Fitting a nanobody to a strand of phenol hydroxylase P2 protein

An exposed β-strand poses a mixed chemical problem. Its backbone offers hydrogen bonds with strict geometry, its nonpolar side chains favor being covered, and its polar groups need new partners if water is displaced. The site considered here, on the bacterial phenol hydroxylase P2 protein, combines strand with neighboring helix and loop residues. All structures and binding outcomes below are computed predictions, and none comes from an assay.

The target sequence is: MSNVFIAFQANEESRSVVEAILADNPNAVATESPGMVKIDAPGHLTINRRSIEDRIGMKFDLQQIHINLITLSGYIDEDDEQFTLSWKH

The starting nanobody is: QVQLVESGGGPVEAGGSLRLSCAASGRRPRVYVMAWFRQAPGKEREFLSVLWMVNNRTSIADSVKGRFTMSRDPAKITVYLQMNGLKPEDTAVYYCAAGNFVNEDVDEILGAPFDWGQGTQVTVSS

Predicted structure:
């Protein structure tokens, strides 16, 4: 199964999102480059709104992950609570 | 499901130009790829162009490269197809398509399911 991936601009806003992703996806691997962080996971990756909120101590609109988004790969399934990348469709 | 509305088609003289527009609407807030296809009577639907909404990268089919360009409105989920140097063989119904998937390989994108617009007619006279 191919990796899915998502990459963000590396800044203060995206740091909490990246930390939440790594906590919720134990098979995911983050790779840092100047100004960017890329997260790879085998076949499936989930971003949970609640995990982000717990880290920042305030409400978070999951659509805000797009602000710092550089690129991604996979089929996207999203609602108010979760953003999921996968190759299983 | 996303709803797609194409506009900008119509009659045009050979050598002329048209700009097609496609606006996406509906309950879903984002579309990750948008594409243009066309279908002439009695022919199979032909891929023309795709745009990756996240990074604005585009790919254009060889058959129209140099004449057609795809772009987007940065403020809306709207894409355009600029068609220059139009020929009678460009006469077709032009379709907008949208998808919730991303792959760097165009062939993988073309194999995935799209939502389709109703199409807009382009007729090129000599």
């Amino acid at each position: 199964m191919s990796n899915v991936f998502i990459a963000f601009q590396a800044n203060e806003e995206s740091r909490s999102v990246v930390e939440a992703i790594l906590a919720d996806n134990p098979n995911a691997v983050a790779t840092e480059s100047p100004g960017m962080v890329k997260i790879d996971a085998p076949g499936h990756l989930t971003i949970n709104r609640r995990s982000i909120e717990d880290r920042i101590g305030m409400k978070f609109d999951l659509q805000q992950i797009h602000i710092n988004l550089i690129t991604l790969s996979g089929y996207i399934d999203e609602d108010d609570e979760q953003f999921t990348l996968s190759w299983k469709h | 499901q996303v709803q797609l509305v194409e506009s900008g088609g119509g009659p045009v003289e050979a050598g002329g130009s048209l700009r097609l527009s496609c606006a996406a609407s509906g309950r879903r807030p984002r579309v990750y790829v948008m594409a243009w296809f066309r279908q002439a009577p009695g022919k199979e639907r032909e891929f023309l162009s795709v745009l990756w909404m996240v990074n604005n990268r585009t790919s254009i089919a060889d058959s129209v490269k140099g004449r057609f360009t795809m772009s987007r409105d940065p403020a809306k989920i709207t894409v355009y197809l600029q068609m220059n140097g139009l020929k009678p063989e460009d006469t077709a119904v032009y379709y907008c398509a949208a998808g919730n998937f991303v792959n760097e390989d165009v062939d993988e994108i073309l194999g995935a399911p799209f939502d389709w617009g109703q199409g807009t007619q382009v007729t090129v006279s000599s």

Numbering runs sequentially along each chain, without an antibody scheme. Throughout, residues numbered 63 to 89 belong to the target, and all others to the binder. Each step makes substitutions in the parent sequence, the best design so far, and is judged against it. Because substitutions arrive in groups, explanations are inferences.

The first step combines V54I, F101T and V102A. Val54 in CDR2 rests on target Leu69. In CDR3, Phe101 lies against Tyr75, while Val102 touches Leu72 and pairs its backbone with Gly74. The variant is predicted to bind far worse. No reliable complex emerges, perhaps because shrinking adjacent side chains removes too much nonpolar surface from the strand.

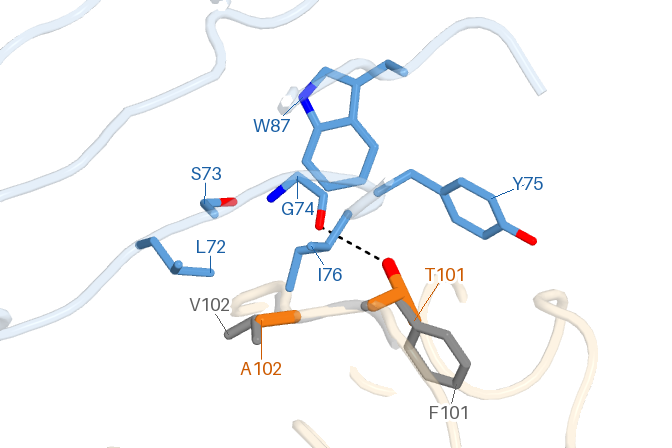
V102A and F101T near target Leu72, Gly74 and Tyr75, with old side chains gray, new ones orange and target residues blue. Throughout, dashed lines are the polar contacts of just the one model drawn; the description keeps to bonds found in a majority of the models.

Next come Y32F, M34I and G99T. Tyr32 in CDR1 hydrogen-bonds to target His66 and Glu78 and also lies against Leu72 and Ile76; Met34 and Gly99 have no persistent target contact. This set is predicted to improve binding and enters the parent sequence. Phe32 retains contact with His66 and Ile76, Asn103 gains a hydrogen bond to Ser73, and Pro113 leaves His89. Ile34 and Thr99 stay off the target, so any contribution from them is probably through loop shape.

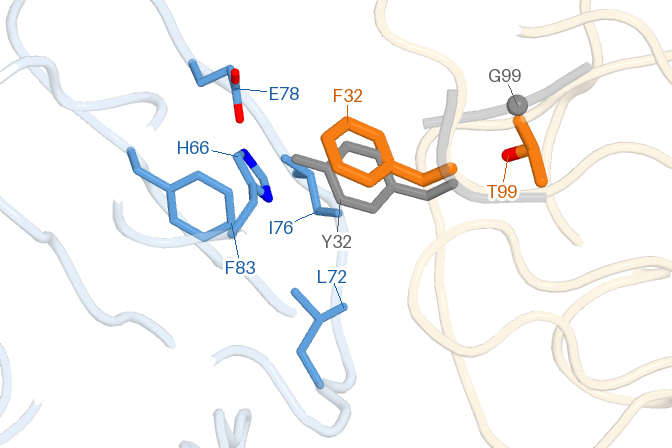
Y32F and G99T with target His66, Ile76 and Glu78.

N55L, F101Y and P113I follow. Asn55 grazes target Ile70 and Thr71, Phe101 covers Gly74, Tyr75 and Trp87, and Pro113 rests on Tyr75. The modelled interaction gets stronger, and all three are carried forward. Leu55 remains peripheral and Tyr101 keeps Gly74 and Tyr75. Ile113 forms a backbone hydrogen bond to Tyr75, plausibly using the amide hydrogen that proline lacks. Val102 also reaches Ile76, although Phe32 leaves His66.

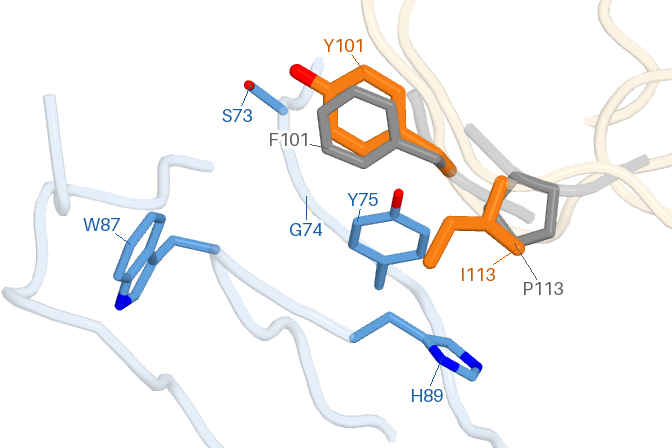
F101Y and P113I beside target Gly74, Tyr75 and Trp87.

The next step makes L55Y, Y101F and N103T. Leu55 skims target Ile70 and Thr71, Tyr101 covers Gly74 and Tyr75, and Asn103 bonds to Ser73. The predicted effect is strongly negative. Tyr55 gains hydrogen bonds to Thr71 and the Leu72 backbone, and Phe101 packs as before, but Ile113 loses its bond to Tyr75. Thr103 scarcely meets Ser73, suggesting that it lacks the reach of the asparagine amide.

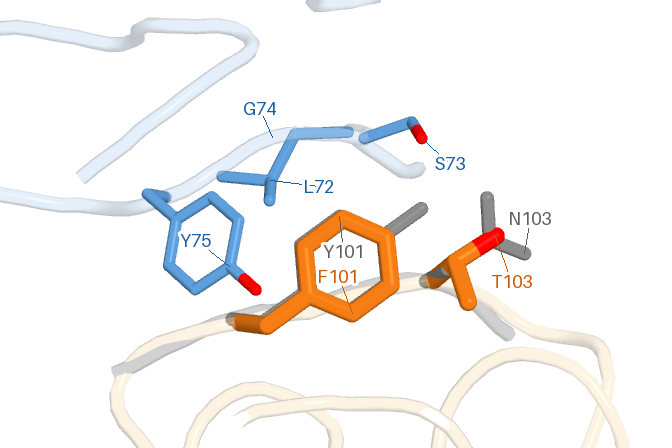
Y101F and N103T along target Leu72 to Tyr75.

Now consider R30K, V54S and V102T. Arg30 forms a salt bridge with target Glu78, Val54 touches His66, and Val102 sits against Leu72 and Ile76. Together they are predicted to impair binding severely. Lys30 and Ser54 make only glancing contact, and the Ile113 bond disappears. Thr102 preserves its backbone pairing but brings a hydroxyl to nonpolar neighbors. That mismatch and the lost salt bridge may both cost something.

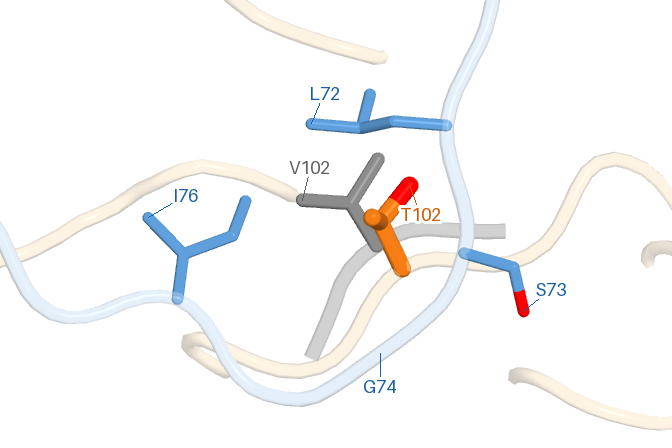
V102T among target Leu72, Ser73, Gly74 and Ile76.

Y101F, V102W and I113K alter CDR3, where Tyr101 covers target Gly74 and Tyr75, Val102 contacts Leu72 and Ile76, and Ile113 bonds to Tyr75. The result is predicted to bind worse. Yet those contacts all survive, and Phe101 adds Trp87. The contacts do not explain the decline, though a bulky indole could strain the fit.

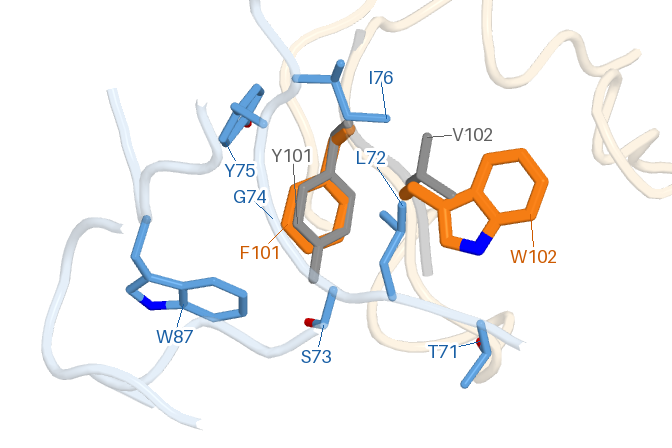
V102W and Y101F near target Leu72, Tyr75, Ile76 and Trp87.

L55T, V102F and I113H replace the leucine bordering target Ile70 and Thr71, the valine on Leu72 and Ile76, and the isoleucine bonded to Tyr75. The combination is predicted to be harmful. Thr55 and His113 only brush the target, and Phe102 loses Ile76, while Glu104 comes against Thr71. Extra bulk at position 102 apparently buys no better fit.

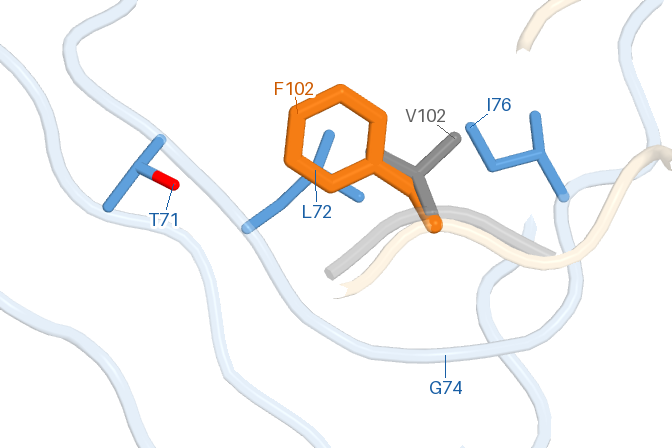
V102F with target Leu72, Gly74 and Ile76.

Another step joins F32I, Y101F and V102P. Phe32 rests on target Ile76, Tyr101 on Gly74 and Tyr75, and Val102 pairs with the Gly74 backbone. The modelled interaction gets much weaker, with no dependable binding arrangement. Proline is a natural suspect, since it cannot donate a backbone hydrogen bond and restricts the loop's geometry.

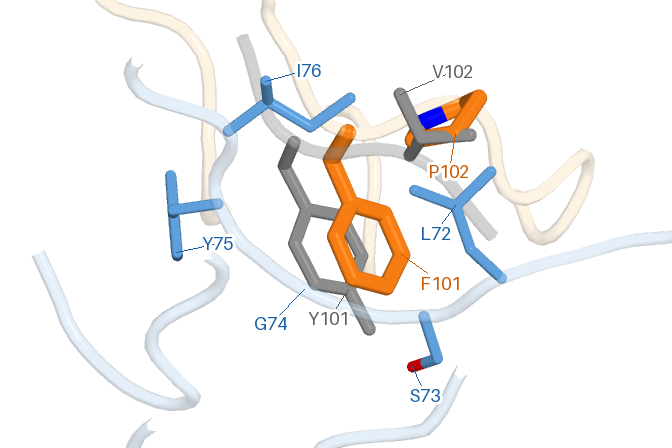
V102P and Y101F, overlaid on the parent complex, beside target Leu72 to Ile76.

With L55N, Y101F and D105S, the residues replaced are Leu55 at the edge of target Ile70 and Thr71, Tyr101 on Gly74 and Tyr75, and Asp105, which has no regular partner. The predicted effect is negative. Asn55 grazes Ile70 and Phe101 adds Trp87, but Ile113 loses its hydrogen bond. Two of these substitutions restore starting residues, hinting that P113I did not produce the earlier gain alone, although D105S clouds the comparison.

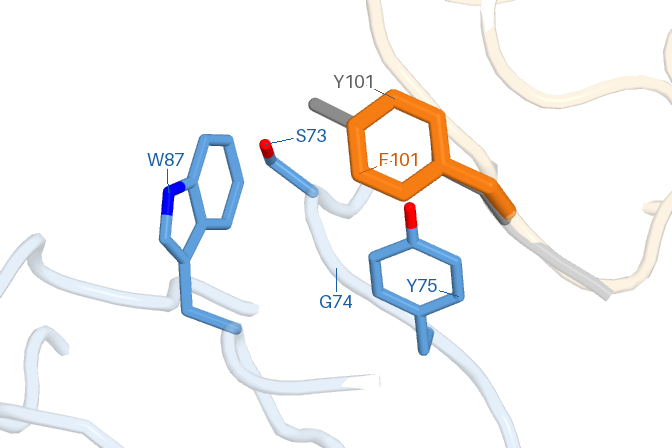
Y101F beside target Gly74, Tyr75 and Trp87.

Y101S and E104D both shorten side chains. Tyr101 lies over target Gly74 and Tyr75, and Glu104 hydrogen-bonds to Thr71. The pair is predicted to be very harmful, and the binder finds no convincing placement. Serine cannot supply a ring's flat surface, and aspartate may fall short of Thr71.

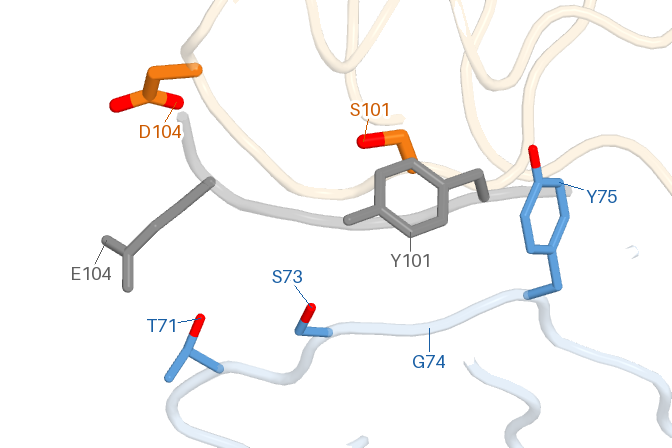
Y101S and E104D, superimposed on the parent complex, near target Thr71, Gly74 and Tyr75.

The following step brings L55Y, Y101T and I113G. Leu55 lightly touches target Ile70 and Thr71, while Tyr101 and Ile113 both engage Tyr75. This variant is predicted to bind much worse. Tyr55 packs and hydrogen-bonds along the strand, Arg28 gains a salt bridge with Asp77, and Asn100 meets Tyr75. However, Thr101 makes little contact and Gly113 none that lasts. Gains elsewhere seem unable to replace the ring over Gly74 and Tyr75.

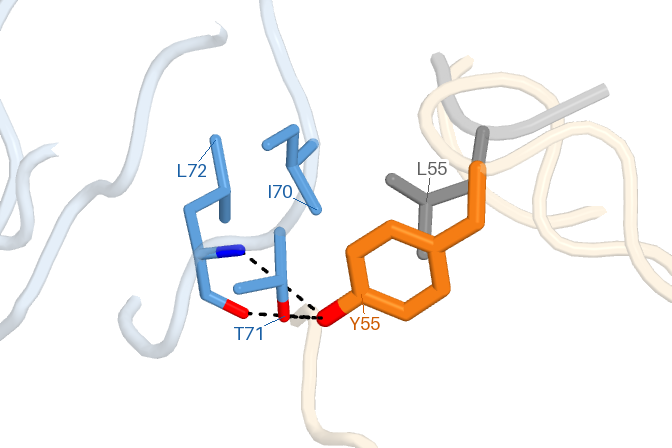
L55Y beside target Ile70, Thr71 and Leu72.

L55Y and N103T are then tried as a pair, changing the leucine near target Ile70 and Thr71 and the asparagine bonded to Ser73. They are predicted to impair binding greatly. Tyr55 settles on Ile70 and Thr71, but the Ser73 and Ile113 hydrogen bonds vanish. Since Tyr101 is intact, Y101F is not needed for the loss seen when all three were combined.

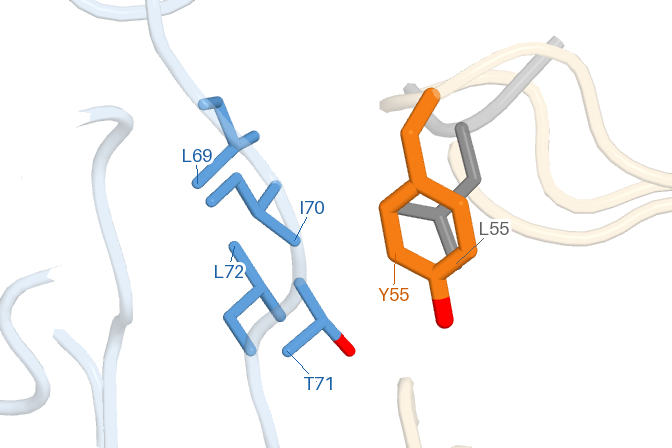
L55Y along target Leu69 to Leu72.

F32L, Y101N and V102I address Phe32 on target Ile76, Tyr101 on Gly74 and Tyr75, and Val102 on Leu72 and Ile76. The predicted effect is sharply negative, and no trustworthy complex forms. Removing both aromatic rings is a plausible cause, which leaves the modest change at position 102 hard to judge.

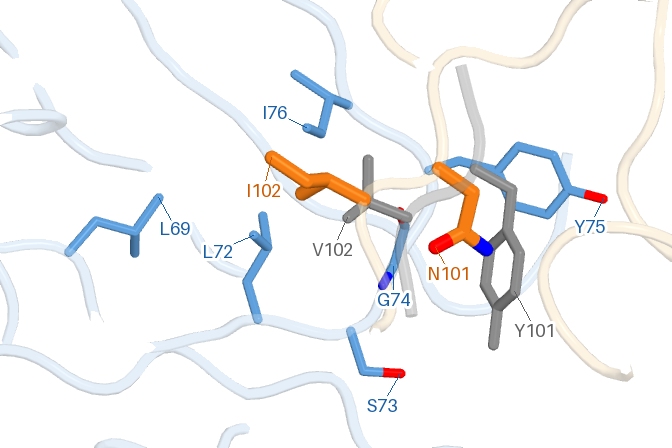
V102I and Y101N, placed on the parent complex, with target Leu72, Gly74, Tyr75 and Ile76.

Next are F32Y, N100V and E104Y. Phe32 touches target Ile76, Asn100 bonds to the Ile76 backbone through both its main chain and its side chain, and Glu104 bonds to Thr71. The modelled interaction gets far weaker. Tyr32 regains a hydrogen bond to Glu78, but Val100 keeps only the main-chain pairing and Tyr104 merely leans on Thr71. The lost polar contacts in CDR3 may outweigh the recovered one.

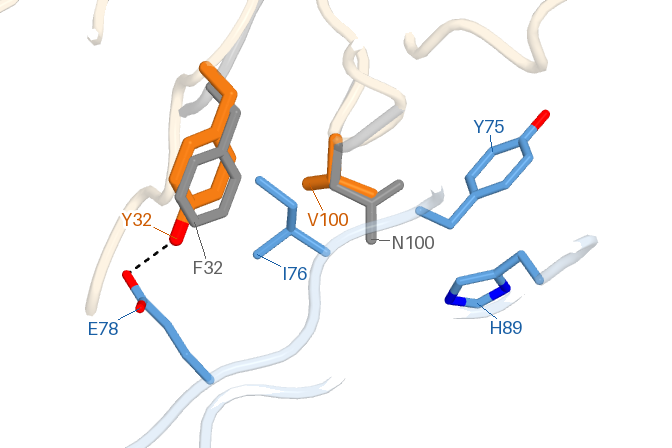
N100V and F32Y near target Tyr75, Ile76 and Glu78.

W52R and L55Y both fall in CDR2. Trp52 has no sustained target contact, and Leu55 skims target Ile70 and Thr71. The pair is predicted to be helpful and joins the parent sequence. Tyr55 spreads over Leu69, Ile70 and Thr71 and hydrogen-bonds to Thr71, while Val54 reaches Ile76. The Ile113 bond is lost, so it appears dispensable. Tyrosine suits this partly polar patch, and its earlier setbacks may reflect its companion substitutions. Still, Arg52 could be contributing indirectly despite staying off the target.

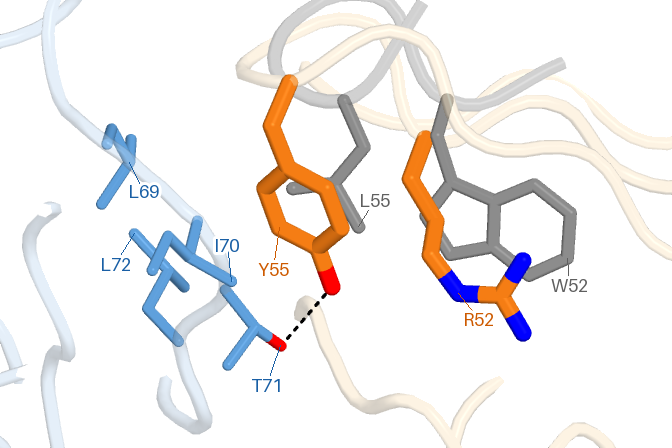
L55Y and W52R with target Leu69, Ile70 and Thr71.

R30Q, F32I and Y101T come next. Arg30 holds target Glu78 by a salt bridge and a bond to its backbone, Phe32 touches Ile76, and Tyr101 covers Gly74 and Tyr75. The variant is predicted to bind far worse, and its position on the target becomes uncertain. Losing a charge and two rings together probably removes too much support.

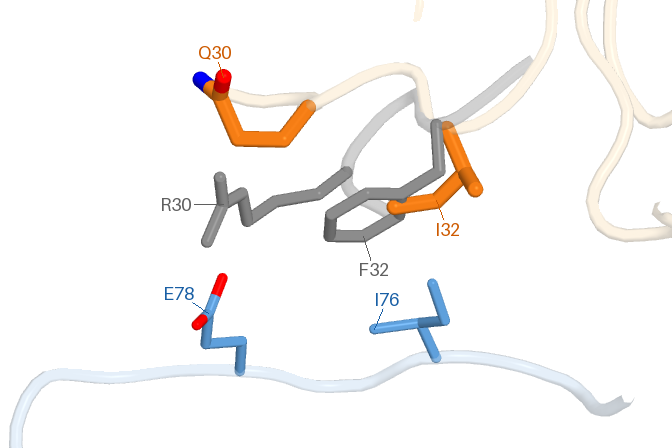
R30Q and F32I, overlaid on the parent complex, beside target Ile76 and Glu78.

F32V, V102S and N103Y change Phe32 on target Ile76, Val102 on Leu72 and Ile76, and Asn103 at Ser73. The predicted effect is heavily negative. Val32 still touches Ile76, but Ser102 retains only its backbone pairing, and Tyr103 trades Ser73 for Trp87. Val54 also leaves Ile76, and Tyr101 shifts from Gly74 toward Trp87. Backbone pairing seems insufficient without the nonpolar packing around it.

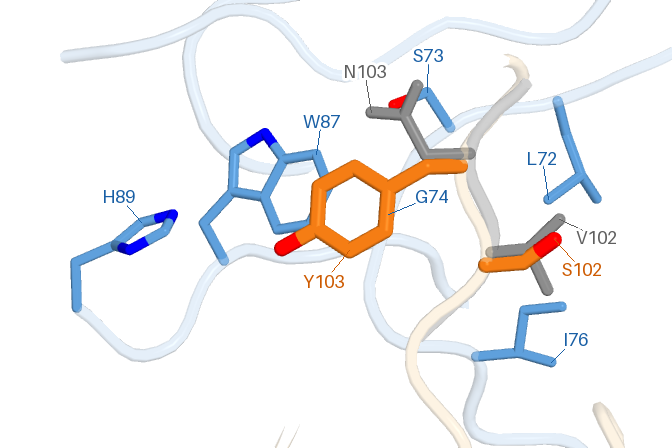
V102S and N103Y near target Leu72, Ser73, Ile76 and Trp87.

N100L and A112V replace the asparagine bonded to the target Ile76 backbone and an alanine just brushing Tyr75. They are predicted to be severely harmful, leaving no well-defined complex. Leucine, like valine earlier, cannot hydrogen-bond through its side chain, though crowding by Val112 is also possible.

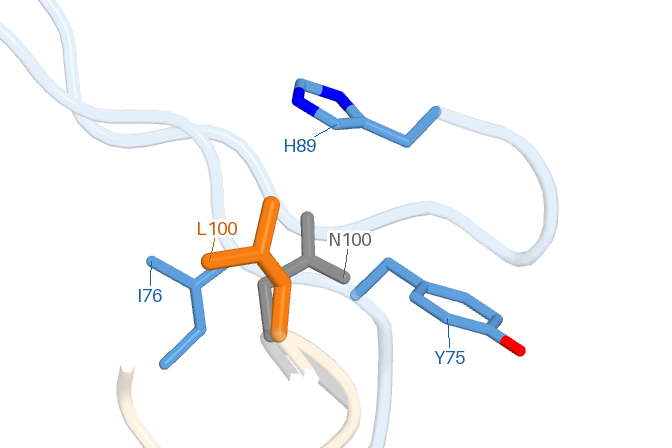
N100L beside target Tyr75, Ile76 and His89.

R30L, V54L and R57I alter Arg30 at target Glu78, Val54 against His66, Leu69 and Ile76, and Arg57, which bonds to the Ile70 backbone. The modelled interaction gets much weaker. Leu30 and Ile57 disengage, Leu54 keeps only His66, and Tyr55 loses much of its contact, although the Ile113 bond returns. Aliphatic side chains presumably cannot stand in for arginines facing oxygen atoms.

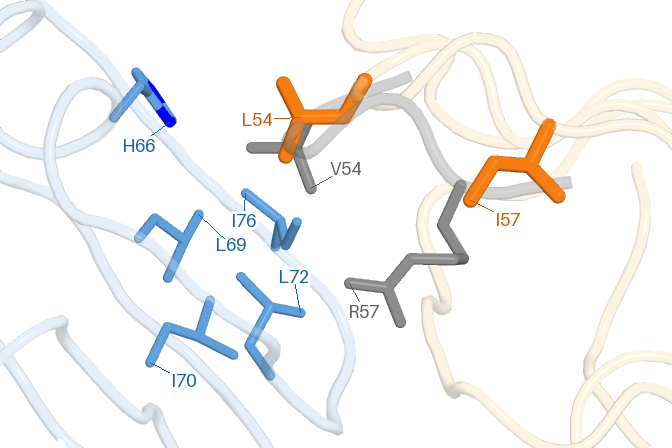
V54L and R57I near target His66, Leu69, Ile70 and Ile76.

The best design is therefore the one reached with W52R and L55Y. It differs from the start by Y32F, M34I, W52R, N55Y, G99T, F101Y and P113I, and is predicted to bind far better, with a confidently modelled interface.

Its sequence is: QVQLVESGGGPVEAGGSLRLSCAASGRRPRVFVIAWFRQAPGKEREFLSVLRMVYNRTSIADSVKGRFTMSRDPAKITVYLQMNGLKPEDTAVYYCAATNYVNEDVDEILGAIFDWGQGTQVTVSS

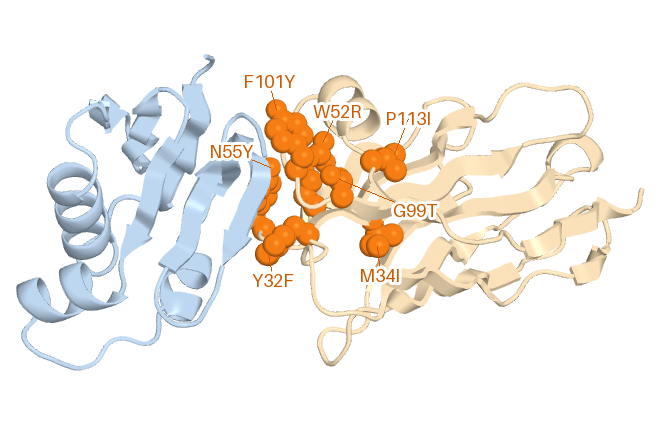
The final complex, with the target pale blue, the binder pale orange and side chains that differ from the start as orange spheres.

The predictions favor a binder whose CDR3 pairs with the target strand, backbone to backbone, through Asn100 at Ile76 and Val102 at Gly74. Around that pairing they favor an amide at position 100, an aromatic ring at 101 over Gly74 and Tyr75, and a compact nonpolar side chain at 102 against Leu72 and Ile76. Asn103 and Glu104 supply polar partners for the hydroxyls of Ser73 and Thr71.

On the flanks, Phe32 and Val54 cover target Ile76, and Tyr55 offers a ring and a hydroxyl to the stretch from Leu69 to Thr71. Arg28 and Arg30 meet acidic Asp77 and Glu78, while Arg57 bonds to the Ile70 backbone. With the caution that no substitution is tested alone, the predictions argue against small residues at 101, polar, bulky or proline residues at 102, and replacing Asn100, Asn103 or Arg30. Added contacts appear to help only when this central fit is preserved.